The target was the Activator of Hsp90 ATPase homologue 1/2-like C-terminal domain-containing protein from Mycobacteriaceae.

Target sequence: MSSDRIEKTVLLNAPLDRVWRAISDSDQFGQWFGMRFDGPFVAGATVTGTLTPTTVDEAVAAEQEPYAGVSDTWEIVAVEAPRRLAFRWHPAGLEEGSELTTLVEFTLTETPDGVLLRVVESGFDALPADRRRSAFDDHSEGWGKQVQLVSRYLTSGRLP

Starting minibinder: SEEEFPSPWSALKYFSIILRRLRRGDASEEERRKARRVIRRSRDRGNESLRDLIRRVERALDR

Predicted structure:
């Protein structure tokens, strides 16, 4: 199915261990992603994330501010240091009562030019037919922008 | 640019979460009031998917 799987990549100019912490540490993930989590990413755990403006770009943060303060749950599927984070979450735009989730996977690969981050989201074929294409398109655009924020986080000098 | 929403992600997530709460009857009066304010700021922005979602939230707020 041509619309079941989103894939985005970005080449990150940082050591593998720094990139790994930026995605696997829930506080760091939230700084670039724009969410505050109530606990660490641990395989098998459910965490609650509260929309909170990103810290890596003032203009983006300002656009996020009106939407801050609502929460949703993520199911953490895998935290396999230093290479793989996976979680399930609720796709945008679904009808009421839906507990359908898609799977998001972050993988890291060292290359001679840096660390390649690959973000894959899959499972859109299980969504209701009238929501499938819009959820896919919205998430695809969203991930395209979000991978740029992780790059800014790592290269901006705003790291702990 | 400002016309294109630098990141529609937060708007989509916000309205999706609020819609689910409204449909389940779990939204507080404060959350309902905020949703109405956020709709006013967001109604004429974004793509058709977001506008459709906002309309669904508006219907849910009415009941």
């Amino acid at each position: 199915m041509s619309s079941d799987r989103i894939e985005k990549t970005v080449l990150l100019n940082a050591p593998l261990d720094r990139v790994w912490r930026a995605i696997s540490d829930s506080d760091q993930f939230g700084q670039w992603f724009g969410m505050r989590f109530d606990g660490p990413f641990v395989a098998g755990a459910t965490v609650t994330g509260t929309l909170t403006p990103t810290t890596v770009d003032e203009a983006v943060a300002a656009e996020q501010e009106p939407y801050a303060g609502v929460s949703d749950t993520w199911e953490i599927v895998a935290v396999e240091a230093p290479r793989r984070l996976a979680f399930r979450w609720h796709p945008a735009g679904l009808e009421e009562g839906s507990e359908l989730t898609t799977l998001v996977e972050f993988t890291l690969t060292e290359t001679p030019d840096g660390v390649l981050l690959r973000v894959v989201e899959s499972g859109f074929d299980a969504l209701p037919a009238d929501r499938r294409r819009s959820a896919f398109d919205d998430h695809s655009e969203g991930w395209g922008k979000q991978v740029q924020l992780v790059s800014r986080y790592l290269t901006s000098g705003r790291l702990p | 640019s400002e016309e294109e929403f630098p990141s529609p992600w937060s708007a989509l997530k916000y309205f999706s979460i609020i819609l689910r709460r409204l449909r389940r009857g779990d939204a507080s009066e404060e959350e309902r009031r905020k949703a109405r304010r956020v709709i006013r700021r967001s109604r004429d922005r974004g793509n058709e998917s977001l506008r459709d979602l906002i309309r669904r939230v508006e219907r849910a707020l009415d009941r």

All structures and binding effects here were computed from a model's view of the interface, and none was measured.

## Trial 1: positions 12, 23 and 45

The starting binder, the first template, received three swaps: L to W at position 12, R to N at 23 and R to K at 45. Computed binding held steady, so none was kept. The larger W12 still lay against the target's D138 and also reached A92, while N23 lost a salt bridge to target E96. Gains and losses may have cancelled.

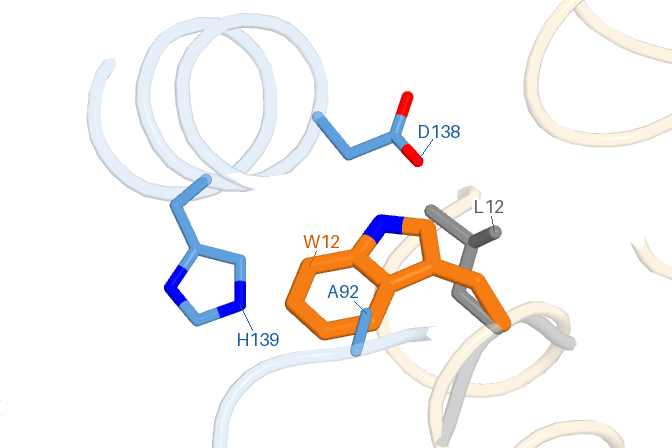
L to W at position 12 near target A92, D138 and H139, with the old side chain gray, the new one orange and target residues blue. Each close-up shows one of several predicted models, with close polar atoms joined by dashes; a bond that most other predictions lack is treated as absent in the text.

## Trial 2: positions 11 and 45

With A to V at position 11 and R to E at 45, computed binding went down. V11 touched the target's Y67, as alanine had, and position 45 lost its faint contact with target E63. Valine's poorer fit in helices or repulsion between the glutamates could have been responsible.

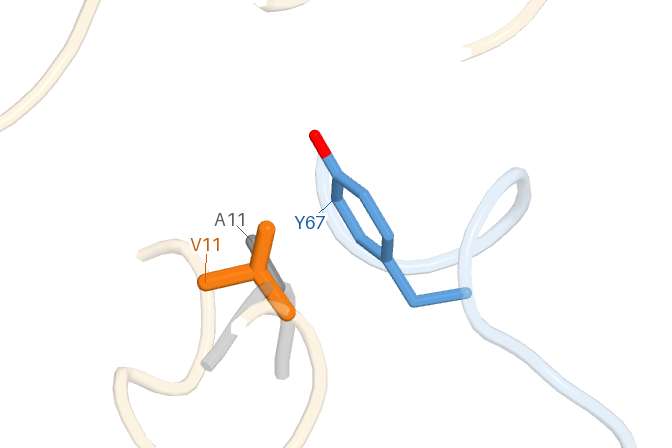
A to V at position 11 beside target Y67.

## Trial 3: positions 10, 14 and 23

Swapping S to F at position 10, Y to V at 14 and R to N at 23 lowered computed binding. F10 and V14 kept their target neighbors and both added L51, but N23 gave up the salt bridge to target E96. Extra nonpolar contact did not guarantee improvement.

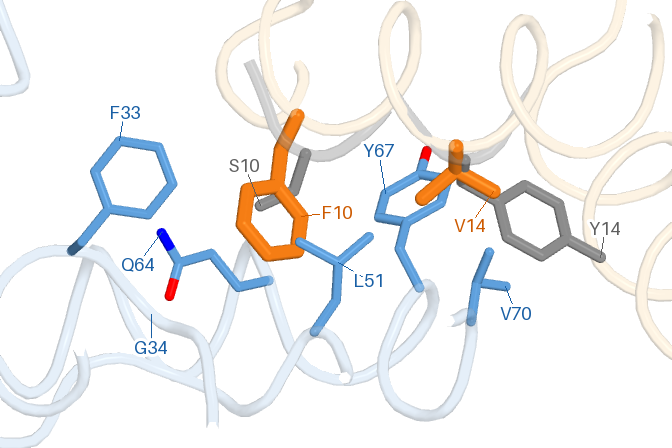
S to F at position 10 and Y to V at 14, with target L51, Q64, Y67 and V70.

## Trial 4: position 6

P to M at position 6 left computed binding about level, and the template stayed. Methionine still rested against the target's E63, and losing a backbone hydrogen bond to target K145 apparently cost little.

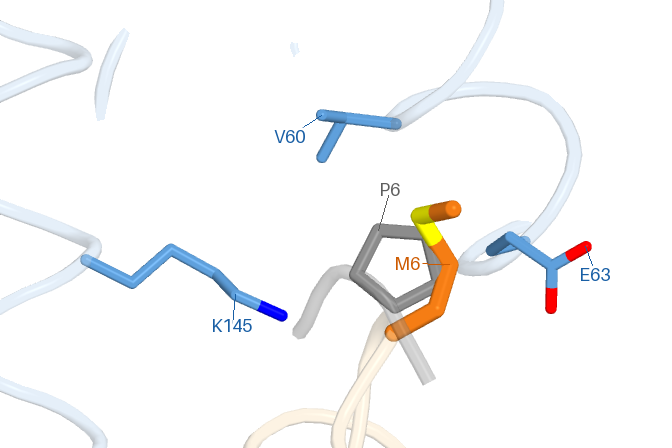
P to M at position 6 near target V60, E63 and K145.

## Trial 5: positions 10 and 14

After S to T at position 10 and Y to F at 14, computed binding went up, making this the new template. Both positions kept their target partners: Q64 and Y67 for T10, Y67 and V70 for F14. Adding a methyl and removing a hydroxyl may have suited this largely nonpolar patch, though neither swap was tested alone.

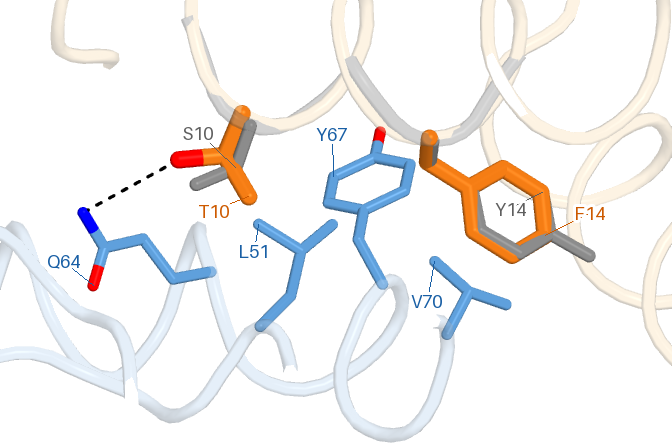
S to T at position 10 and Y to F at 14, with target Q64, Y67 and V70.

## Trial 6: position 7

S to G at position 7 made no real difference to computed binding and was not kept. Serine had leaned on the target's K145, whereas glycine only grazed its E63 and Y67.

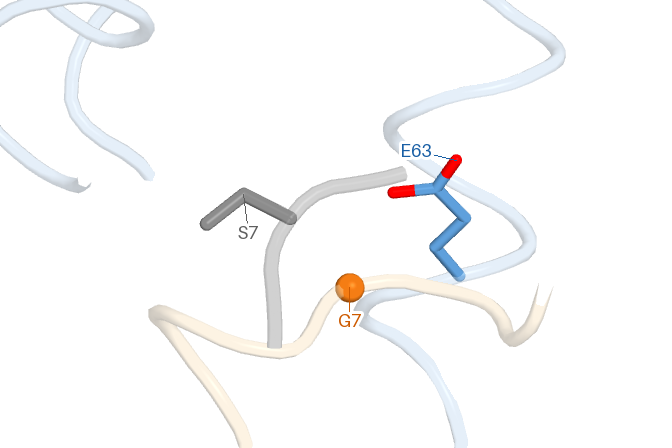
S to G at position 7 near target E63, with the old binder overlaid on the new pose.

## Trial 7: positions 19 and 20

Pairing L to F at position 19 with R to L at 20 sent computed binding down. F19 remained against the target's E95. R20 had formed a salt bridge with target D72 and touched H90 and S98, of which leucine kept only S98. A greasy side chain may have been poorly suited to these polar surroundings.

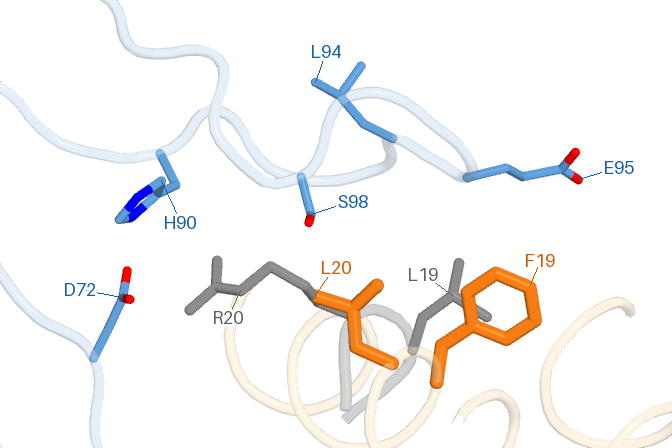
L to F at position 19 and R to L at 20, with target D72, H90, E95 and S98.

## Trial 8: positions 20, 38 and 49

This trial combined R to M at position 20, V to I at 38 and S to G at 49. Computed binding fell sharply. I38 added contact with the target's P66, but M20 found no stable partner and G49 lost serine's hydrogen bond to target D138. Glycine may also have loosened the binder's third helix.

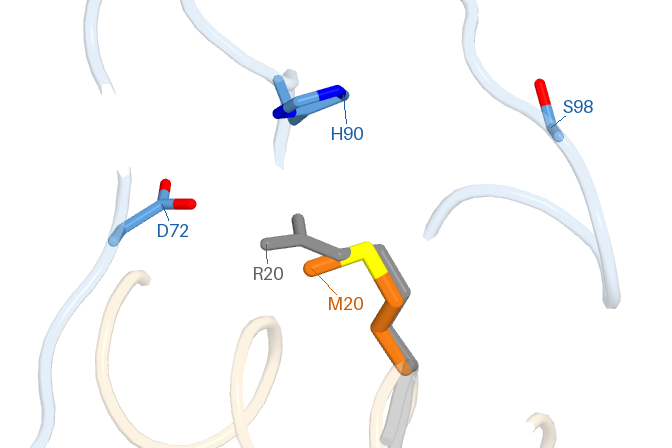
R to M at position 20 near target D72, H90 and S98.

## Trial 9: positions 5, 6 and 41

F to T at position 5, P to D at 6 and R to L at 41 together raised computed binding, and all three entered the template. The contacts did not readily explain why. T5 and L41 only brushed the target, and D6 sat near the like charge of target E63. Elsewhere, the binder's W9 gained contact with target Q146.

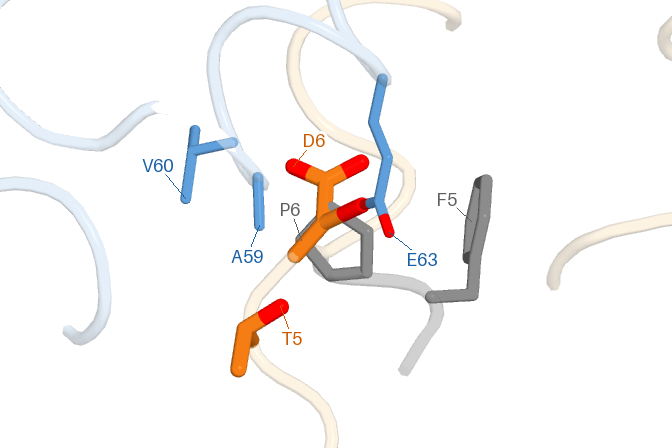
F to T at position 5 and P to D at 6 near target A59, V60 and E63, with the old binder overlaid on the new pose.

## Trial 10: positions 9, 16 and 47

With W to L at position 9, S to F at 16 and N to K at 47, computed binding dropped steeply. L9 lost tryptophan's contact with the target's W89, and F16 lost serine's hydrogen bond to the backbone of target G93. Either loss could have mattered, and K47's new salt bridges to target D138 and E141 did not rescue the combination.

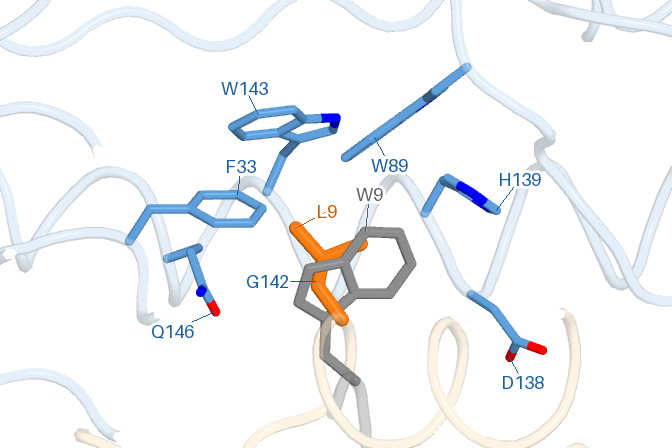
W to L at position 9 among target F33, W89, H139 and W143.

## Trial 11: positions 15, 19 and 20

Next came F to R at position 15, L to K at 19 and R to H at 20. Computed binding plunged. In the template, these positions had bordered the target's Y67, E95 and D72, respectively. The variant could not be placed reliably, so its contacts offered no explanation.

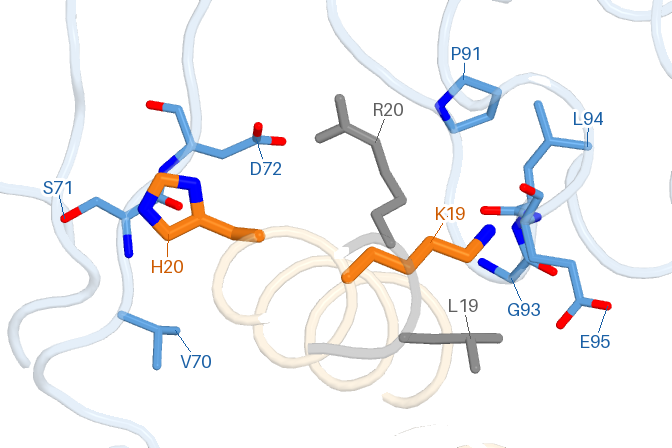
L to K at position 19 and R to H at 20 near target D72 and E95, with the variant overlaid on the earlier pose.

## Trial 12: position 20

On its own, R to Q at position 20 pushed computed binding up and joined the template. Glutamine gave up the salt bridge to target D72 and the hydrogen bond to target H90, only skimming E96 and G97. In this design the binder's K13 bonded to both D72 and H90, which may have made arginine dispensable. Farther away, its T5 gained hydrogen bonds to target E63.

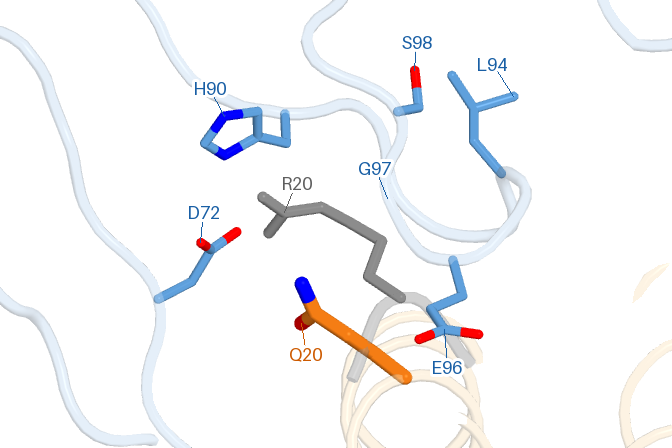
R to Q at position 20 with target D72, H90, E96 and G97.

## Trial 13: positions 34 and 42

K to Q at position 34 plus S to A at 42 brought computed binding down. Q34 kept a hydrogen bond to the target's backbone at A68 and added one at P66. A42, lacking a hydroxyl, lost the hydrogen bond to target Y67, a plausible cause that was not isolated.

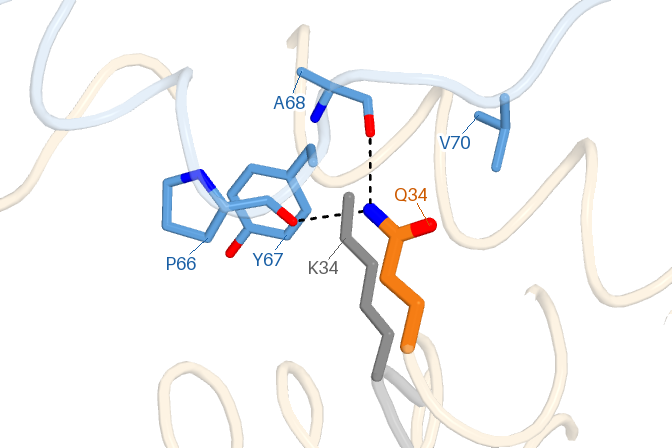
K to Q at position 34 beside target P66, Y67 and A68.

## Trial 14: position 13

A single swap, K to I at position 13, cut computed binding severely. Isoleucine still touched the target's L51 but could form neither lysine's salt bridge to D72 nor its hydrogen bond to the H90 backbone. This suggested that the charged tip mattered greatly.

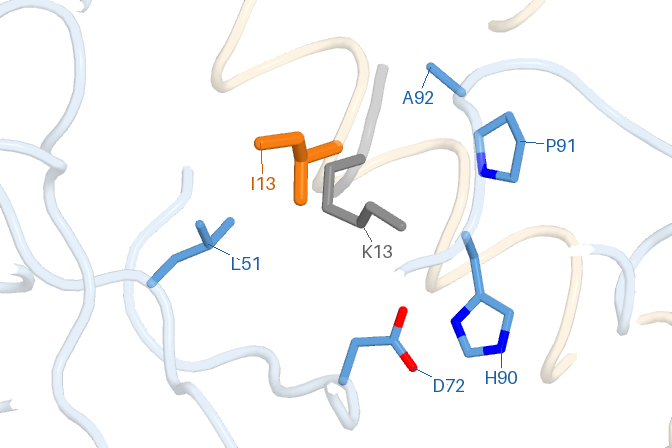
K to I at position 13 among target L51, D72, H90 and A92.

## Trial 15: position 7 again

Repeated on the newer template, S to G at position 7 reduced computed binding. Serine had now been resting on the target's E141, while glycine barely reached its K145. The same swap had been neutral in trial 6, so its effect seemed to depend on the surrounding design.

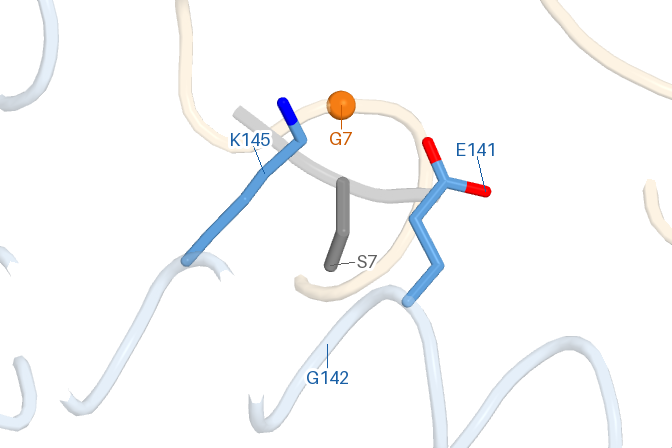
S to G at position 7 near target E141, G142 and K145.

## Trial 16: position 13 again

With K to R at position 13, computed binding went down. Arginine preserved the charge yet lost the bonds to target D72 and H90, making only glancing contact with F33, M35 and L51. Its bulkier tip probably did not fit where lysine's had.

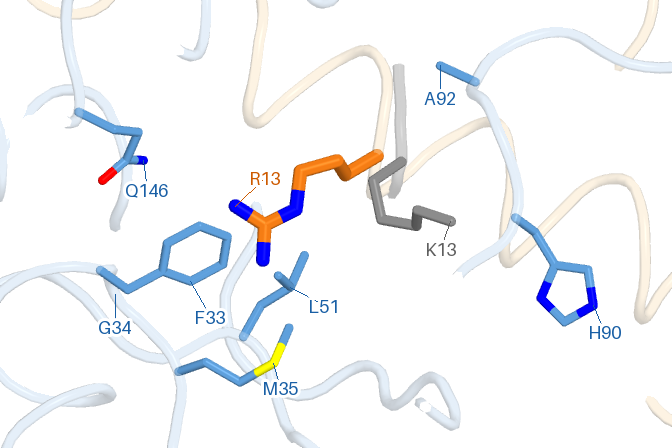
K to R at position 13 with target F33, M35, L51 and H90.

## What this target wants

The best design came from trial 12, with computed binding far above the start. It carried T5, D6, T10, F14, Q20 and L41, and its interface was predicted with confidence.

Final sequence: SEEETDSPWTALKFFSIILQRLRRGDASEEERRKARRVIRLSRDRGNESLRDLIRRVERALDR

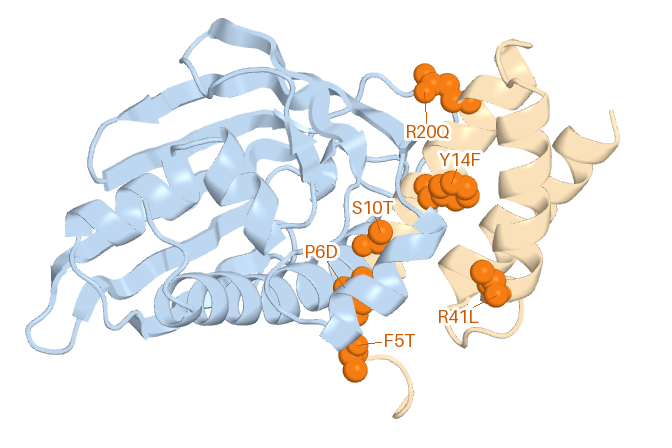
The final complex, with the target pale blue, the binder pale orange and side chains that differ from the start as orange spheres.

The predictions favor an interface centered on the binder's first helix. The clearest preference is lysine at position 13, reaching target D72 and the H90 backbone, where even arginine fell short. At position 20, polar glutamine is favored over arginine, while leucine, methionine and histidine appeared only in losing combinations.

Grouped swaps give less certain support to tryptophan at 9 against target W89, and to threonine at 10 and phenylalanine at 14 around target Y67. They also point to small hydrogen-bonding serines at 16, 42 and 49, facing target G93, Y67 and D138, respectively. The binder's T5, D6 and L41 are favored as a set.

The predictions argue against glycine at position 7 in the final design, and against trading well-placed polar contacts for nonpolar bulk.